Scientist: The target is a mycothiol-dependent maleylpyruvate isomerase metal-binding domain-containing protein from a Sphaerobacteraceae bacterium, possibly just one domain of it: MSQHIILPDDVRRAGQICIETLSPARDMNWQRNAAGLDWSCRFTLDHIVGAVTAYAGDLAVRRVEQVEVLRKANAEQSINELLQQVEVASAVLADVCAAAPDDARGYHPSGPADWSGFAAMGCTEILIHTDDICWAFRIEFNVEPELCRRILDRLFPWAPQEGNPWQIMRWATGRGYLEGYESIGPDWEWHSRPLAEWNHGEDHPK

The starting design is a 75-residue minibinder: MITKKQKEIVKEASKLMPYYLQRPFTAIAEDMIEEGVSFESKKDMQISVLNELLELRPDEIKGTYDKILEAIKNK

Predicted starting complex, target first:
């Protein structure tokens, strides 16, 4: 097992990375599509806020059935105001993760997750979608290896242990190339349930 | 300012790229068009945008660059 263990504050770090990376681009054309999905850059940024906010609610209520976490999108918010919402959402998820007992579970479609799963999923939502936007604005983007390794070890336990962790994260989420491995494509998956429940034969891609 | 027809041309050009580069290709091509770049042909667009991809993510692209470039030139 890796000694790289995801922390609640890693969510805050991911939010800071997003804000620092995208703030200089706040006046670009955010109606153009990002690279990840058929979403505009603005919609992609709004999705980061919505997903991280939903994760915080899902873990906070500790139900394994879906509960709708409402967030009112505001089409009038500036990009700078949306980036402030990234800070809010990441701080809230980090605090909910820090407060959750180790055996607490929250709803996720891939299976009920513990706080470490929500922290790693929140980091992934922030970082991978920041990268999707960065392509559209031609911004160089990579993430420090230690953060990537902690995310990989929690969410992609089948992923290679050697190589550039950011490149491995991009590959694992269907967005990249890794020499010696087939591309995963759009149907990539992660292990949301507690890591102790990972069964090597059930959860890794073929 | 990018038109629907330009988006369709970009999307068609992107199909030669490996799956994981098709949307990055499209995003960069559209940004270049909005900045006023014009492409002489589909091949010119494909090569120009591939070189931008390599510049932005060299470690990600360099392992497949020659194979993609060869496919563009052989088509």
């Amino acid at each position: 097992m890796s000694q790289h263990i995801i922390l609640p504050d890693d969510v805050r770090r991911a939010g800071q990375i997003c804000i620092e990376t995208l703030s200089p681009a706040r006046d670009m054309n955010w109606q153009r599509n990002a690279a990840g999905l058929d979403w505009s850059c603005r919609f992609t940024l709004d999705h980061i806020v919505g997903a991280v906010t939903a994760y915080a609610g899902d873990l906070a209520v500790r139900r394994v059935e879906q509960v709708e976490v409402l967030r009112k999108a505001n089409a009038e918010q500036s990009i700078n105001e949306l980036l402030q919402q990234v800070e809010v959402a990441s701080a809230v998820l980090a605090d909910v993760c820090a407060a959750a007992p180790d055996d607490a579970r929250g709803y996720h479609p891939s299976g009920p997750a513990d706080w470490s799963g929500f922290a790693a999923m929140g980091c992934t939502e922030i970082l991978i979608h920041t990268d999707d936007i960065c392509w559209a604005f031609r911004i160089e983007f990579n993430v420090e290896p230690e953060l990537c390794r902690r995310i990989l070890d929690r969410l992609f336990p089948w992923a290679p242990q050697e190589g550039n962790p950011w490149q491995i994260m991009r590959w694992a989420t269907g967005r990249g190339y890794l020499e010696g491995y087939e591309s995963i494509g759009p149907d990539w998956e992660w292990h949301s349930r507690p890591l102790a429940e990972w069964n090597h034969g059930e959860d890794h891609p073929k | 300012m990018i038109t629907k027809k330009q988006k369709e041309i970009v999307k068609e050009a992107s199909k030669l790229m490996p799956y994981y580069l098709q949307r990055p290709f499209t995003a960069i091509a559209e940004d270049m068009i909005e900045e006023g770049v014009s492409f002489e042909s589909k091949k010119d667009m494909q090569i120009s945008v591939l070189n931008e991809l390599l510049e932005l993510r060299p470690d990600e692209i360099k392992g497949t660059y020659d194979k993609i470039l060869e496919a563009i030139k052989n088509k």

How does it sit on the target?

Colleague: Every structure and binding verdict here comes from computation, not from experiment. The binder's helix 2 runs across the site. Its Y19 and Y20 rest on target loops, its R23 pairs with target D38, and its P24, A27 and I28 cover the area around target W135 and A136. Its acidic residues meet target R32 and R138. Helix 3 also touches target W135 and R138, binder R57 reaches from the following loop to target D131, and helix 4 lies against target R170 and Y177.

Scientist: What does the first round's mutation, T64V, do?

Colleague: It outperforms the start in silico and becomes the current lead. Both side chains in helix 4 rest against target Y177, and binder M32 gains a contact with target R138. Valine replaces threonine's hydroxyl with a methyl, which may suit the aromatic neighbor better.

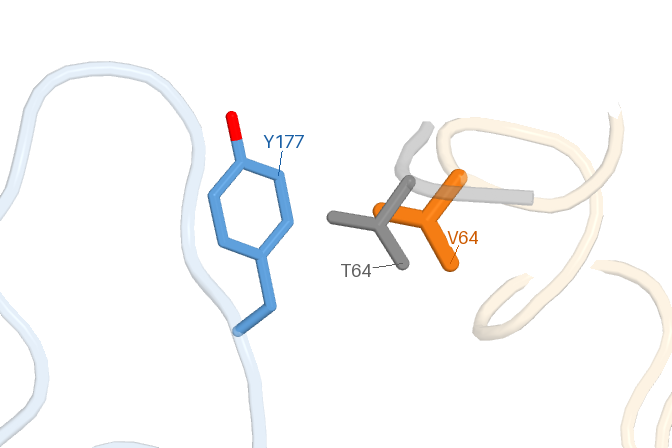
T64V beside target Y177, with the old side chain in gray, the new one in orange and the target's residues in blue. Each close-up shows one of several predicted models, with close polar atoms joined by dashes; only those that persist from model to model count as bonds in the text.

Scientist: And adding E35K with G63Y?

Colleague: The pair ranks better, so both are carried forward. Glycine has no steady contact, whereas the new tyrosine reaches target Y177. In helix 2, lysine gives up a salt bridge to target R138 and sits near the like charges of target R32 and R138. The added packing may outweigh that repulsion, but neither mutation is tested alone.

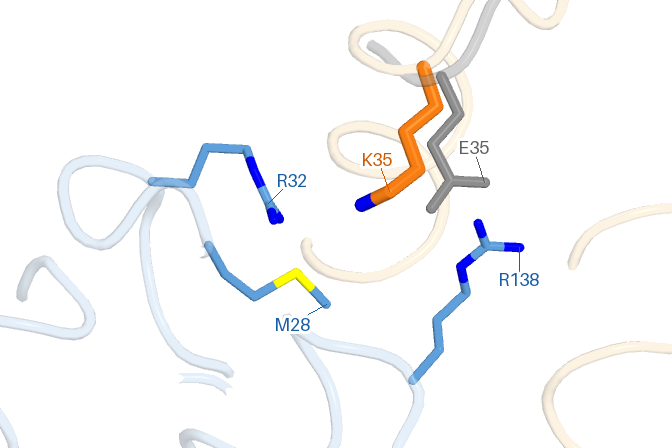
E35K with target M28, R32 and R138.

Scientist: What about A27M with R57Y?

Colleague: That design is far less likely to bind, by the model. In the current lead, A27 touches target A136, while R57 forms a salt bridge with target D131, lies against W135 and F141, and hydrogen-bonds to the I139 backbone. The variant has no reliable placement, so its contacts are unknown, though tyrosine cannot supply arginine's charge.

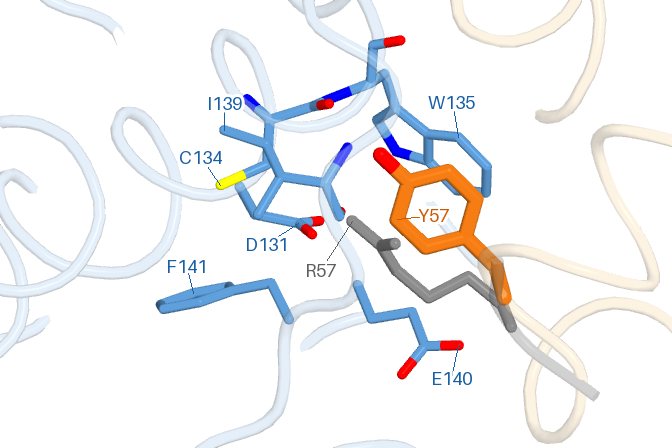
R57Y, laid onto the earlier design's pose, with target D131, W135, I139 and F141.

Scientist: How does M32S fare?

Colleague: It ranks worse. Methionine in helix 2 leans on target R138, and serine hydrogen-bonds to it instead. Binder I28 also loses target W135, and binder E34 loses its hydrogen bond to target N29. The new polar contact apparently fails to make up for the lost packing.

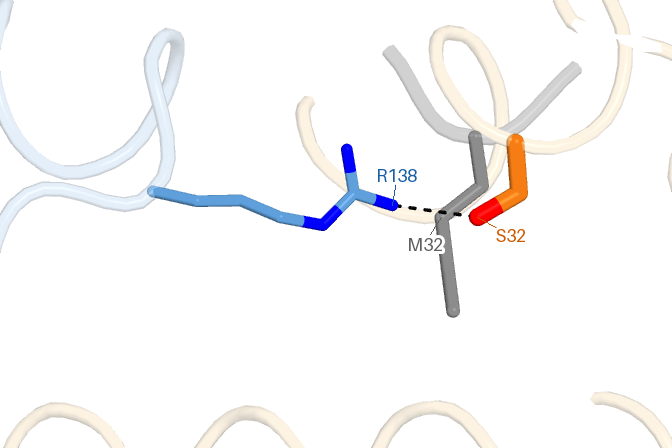
M32S next to target R138.

Scientist: What happens with Y20H?

Colleague: It underperforms heavily in silico. Histidine touches the same target loop residues as tyrosine, R175, G176 and Y177, so the contacts don't explain the drop. Perhaps the smaller, more polar ring covers them less well.

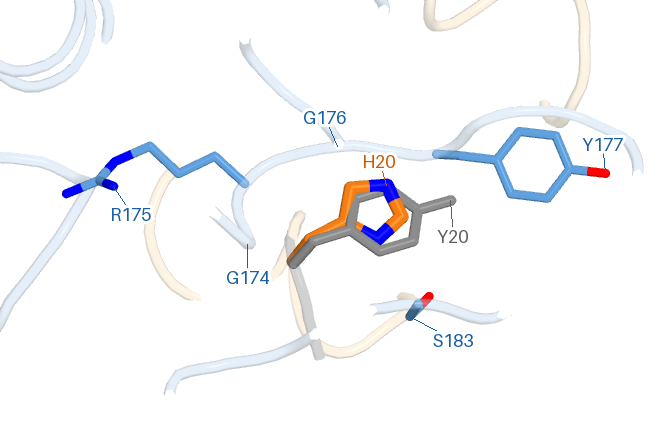
Y20H with target R175, G176 and Y177.

Scientist: And P24S together with Y63R?

Colleague: They rank far worse than the current lead. Proline sits against target A35 and W135, while serine hydrogen-bonds to W135 and still touches it, but loses A35. The new arginine keeps the contact with target Y177 and adds a salt bridge to target E179. Extra polar bonds are no guarantee of improvement, though either mutation could be responsible.

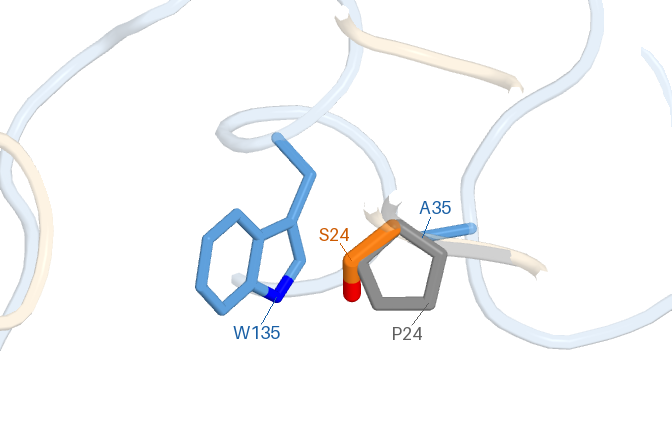
P24S with target A35 and W135.

Scientist: What comes of R23W with R57I?

Colleague: By the model, binding becomes much less likely. Tryptophan keeps a hydrogen bond to the backbone of target G36 but loses the salt bridge to target D38. Isoleucine retains only target W135 from R57's network, and the binder shifts. Losing two charge pairs is a plausible cause, with each one's share unknown.

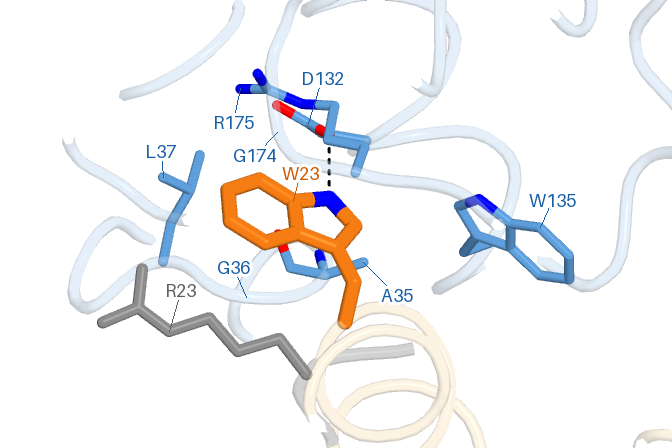
R23W with target A35, G36, L37 and R175.

Scientist: How about Y20R with R57H?

Colleague: This round ranks far worse. The mutations remove the aromatic ring lying on target R175 through Y177 and shorten the side chain that reaches target D131. No trustworthy pose emerges, so what the replacements touch is unknown.

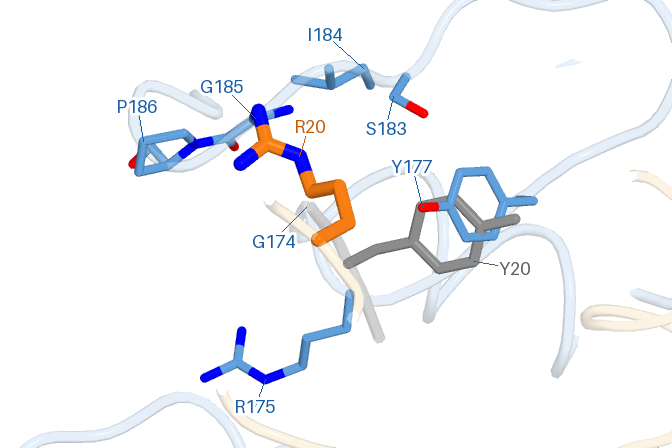
Y20R with target R175, Y177, S183 and P186.

Scientist: And D31W with R57Y?

Colleague: The variant underperforms by a wide margin in silico. Binder D31 normally pairs with target R32 and R138, and binder R57 with target D131. Neutral aromatics cannot make those salt bridges, which may matter, but the pose is too uncertain to tell.

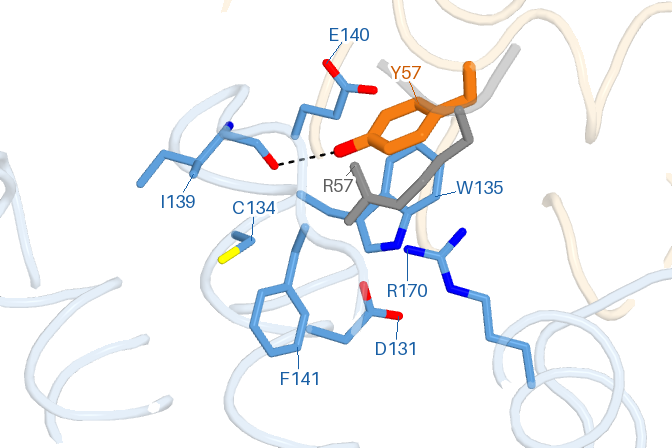
R57Y with target D131, W135, F141 and R170.

Scientist: What does Y20I do?

Colleague: It makes the design far less likely to bind, by the model. Isoleucine keeps target G176 and Y177 but loses R175, and binder R57 loses target F141. Although binder L21 picks up target Y177, a branched aliphatic side chain seems a poor substitute for the long, flat tyrosine.

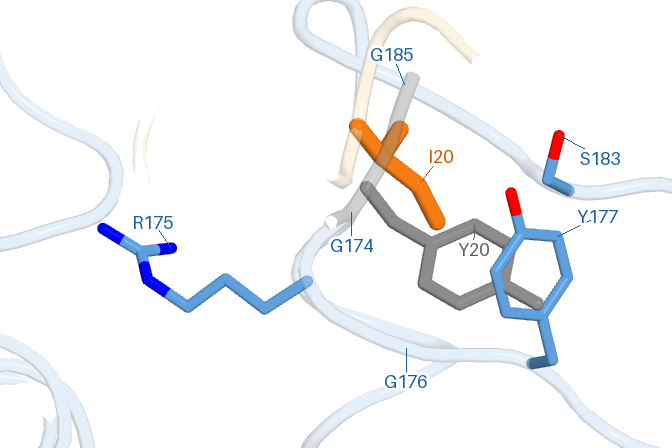
Y20I with target R175, G176, Y177 and S183.

Scientist: What about E60M in helix 4?

Colleague: It ranks far worse. Glutamate makes a salt bridge with target R170 and a hydrogen bond to the backbone of target Y177. Methionine gives up both and settles against target W135, which binder I28 no longer touches. As a lone mutation, it suggests that this spot needs those polar links more than extra hydrophobic surface.

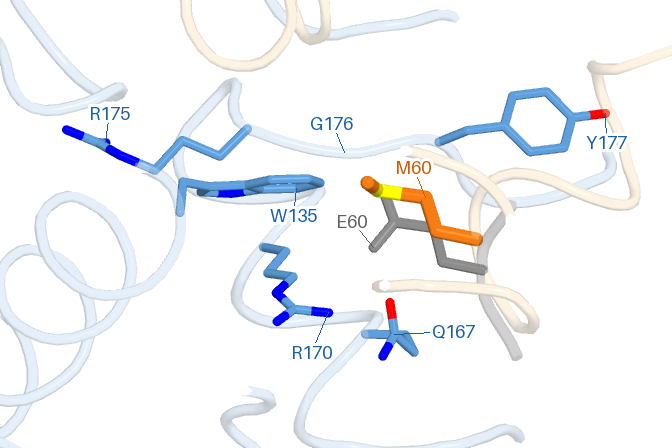
E60M with target W135, R170 and Y177.

Scientist: How do A27E and D31E fare together?

Colleague: In silico, they greatly underperform the current lead. Binder position 27 leaves target A136 for a salt bridge with target R32 and a contact with N33. Meanwhile, binder positions 31 and 34 both lose their bridges to that arginine, although 31 keeps target R138. The acids may be competing for one partner.

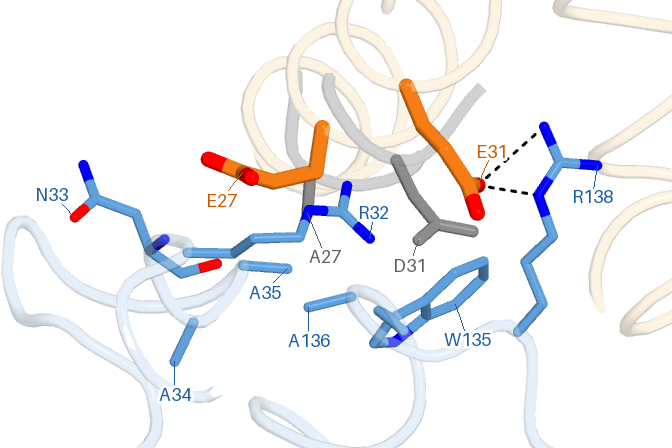
A27E and D31E with target R32, N33, A136 and R138.

Scientist: And Y20F?

Colleague: It ranks worse, though the drop is smaller than with histidine or isoleucine. Phenylalanine still lies against target R175, G176 and Y177. The series suggests that the six-membered ring does part of the job and the hydroxyl adds something, but no hydrogen bond appears to explain its contribution.

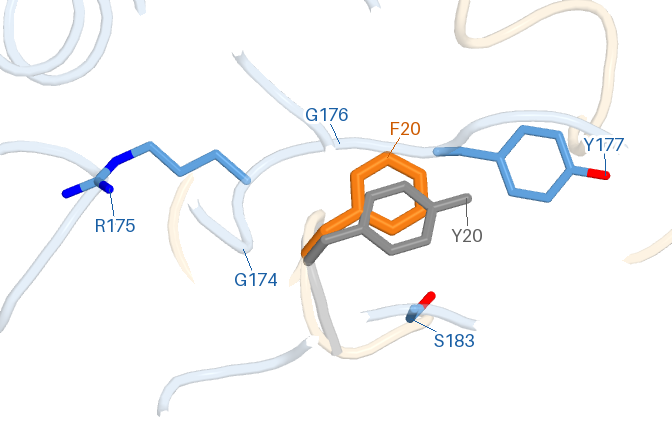
Y20F with target R175, G176 and Y177.

Scientist: What happens with A27W and E52D?

Colleague: The model makes this pair much less likely to bind. Where alanine touches only target A136, tryptophan also spreads over R32, N33, A35 and W135. In helix 3, aspartate keeps the salt bridge to target R138 without glutamate's packing. Binder Y20 loses target Y177, and binder R23 loses target A35 and L37, so the added bulk may be displacing useful contacts.

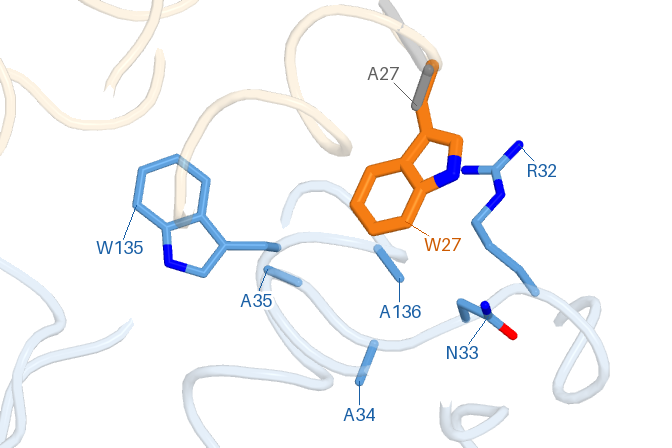
A27W, with the old binder laid onto the new pose, near target R32, A35, W135 and A136.

Scientist: How about Y63Q?

Colleague: It outperforms the current lead in silico and is kept. Like tyrosine, glutamine rests against target Y177, but it also hydrogen-bonds to target Q167, which binder E60 now touches too. The gain plausibly comes from adding a polar bond while preserving the packing.

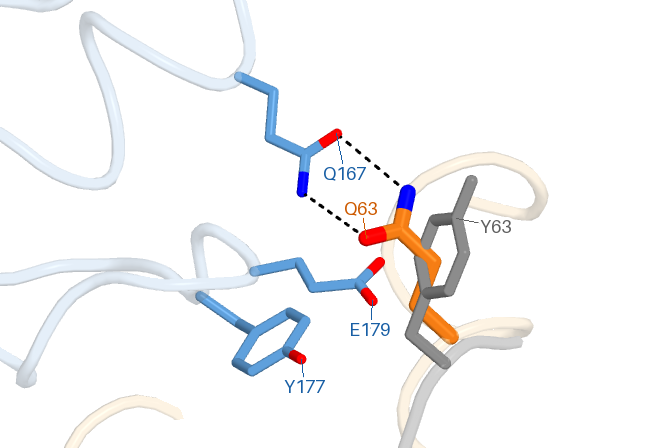
Y63Q with target Q167, Y177 and E179.

Scientist: What do P24A and I28L do?

Colleague: Together they rank far worse. Alanine keeps target W135 but loses A35, while leucine keeps target R138 but loses W135. Binder M32 and L56 lose contacts too. Both replacements are nonpolar, so exact shape probably matters at one or both positions.

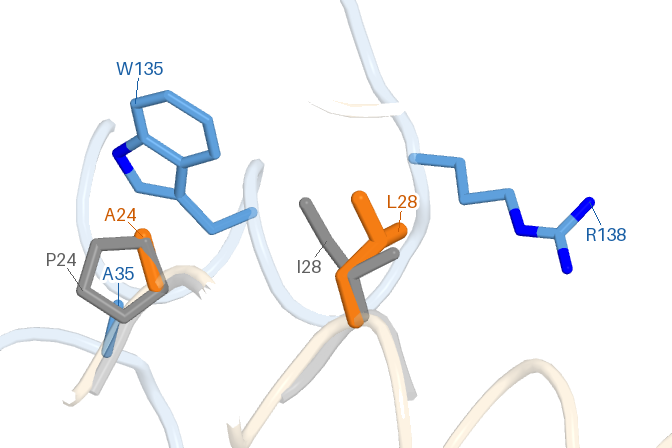
P24A and I28L with target A35, W135 and R138.

Scientist: And P24L with D31E?

Colleague: That combination underperforms severely in silico. It enlarges the residue seated on target A35 and W135 and lengthens the acid paired with target R32 and R138. Crowding is possible, but without a dependable pose that remains a guess.

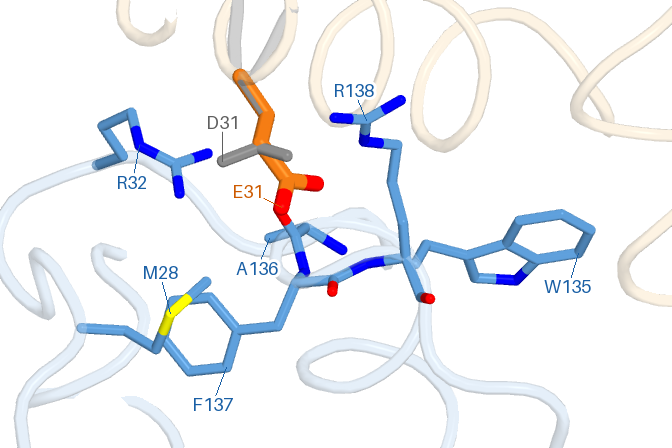
D31E, laid onto the earlier design's pose, with target R32, A136 and R138.

Scientist: What about Y19Q?

Colleague: It ranks about the same, and the current lead stays. Tyrosine lies on target G185 and P186, whereas glutamine only grazes G185. That contact apparently contributes little, in contrast to the neighboring binder Y20.

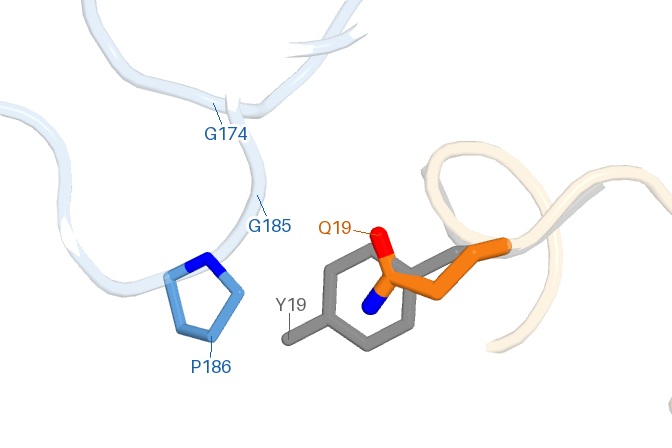
Y19Q with target G174, G185 and P186.

Scientist: Which design comes out best overall?

Colleague: The one carrying E35K, G63Q and T64V relative to the start. It ranks far better than the starting design, and its interface is predicted with confidence.

Its sequence is: MITKKQKEIVKEASKLMPYYLQRPFTAIAEDMIEKGVSFESKKDMQISVLNELLELRPDEIKQVYDKILEAIKNK

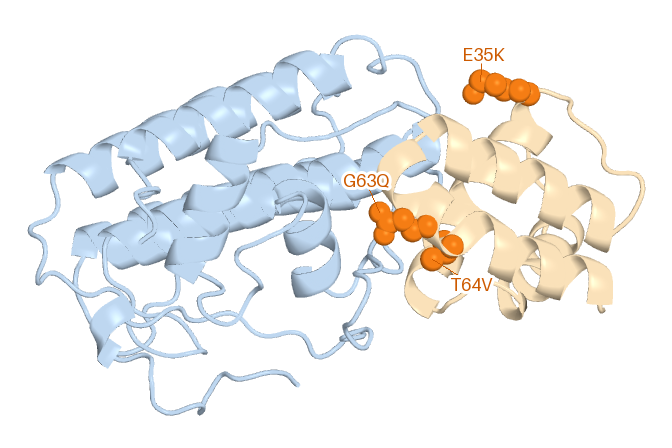
The whole final complex, with the target in pale blue, the binder in pale orange and the side chains that differ from the start as orange spheres.

Scientist: So what does this target want from a binder?

Colleague: The predictions favor tyrosine at binder position 20, against the target's R175 to Y177 loop, and glutamate at 60, linking target R170 and the Y177 backbone. They also prefer methionine to serine at 32, beside target R138. Around target Y177, they reward a small hydrophobic valine at 64 and a glutamine at 63 that both packs and hydrogen-bonds. Single mutations support each of these choices, and suggest that position 19 is more forgiving.

The evidence elsewhere on the binder comes from paired mutations and is less certain. It favors keeping arginines at 23 and 57 for target D38 and D131, aspartate at 31 for target R32 and R138, and the compact set of P24, A27 and I28 around target W135 and A136. Lysine at 35 is compatible with a better-ranked design but has no demonstrated benefit of its own. By these predictions, avoid adding bulk in the middle of helix 2, stripping the charge from 23, 31, 57 or 60, and gaining a new polar bond at the cost of existing packing.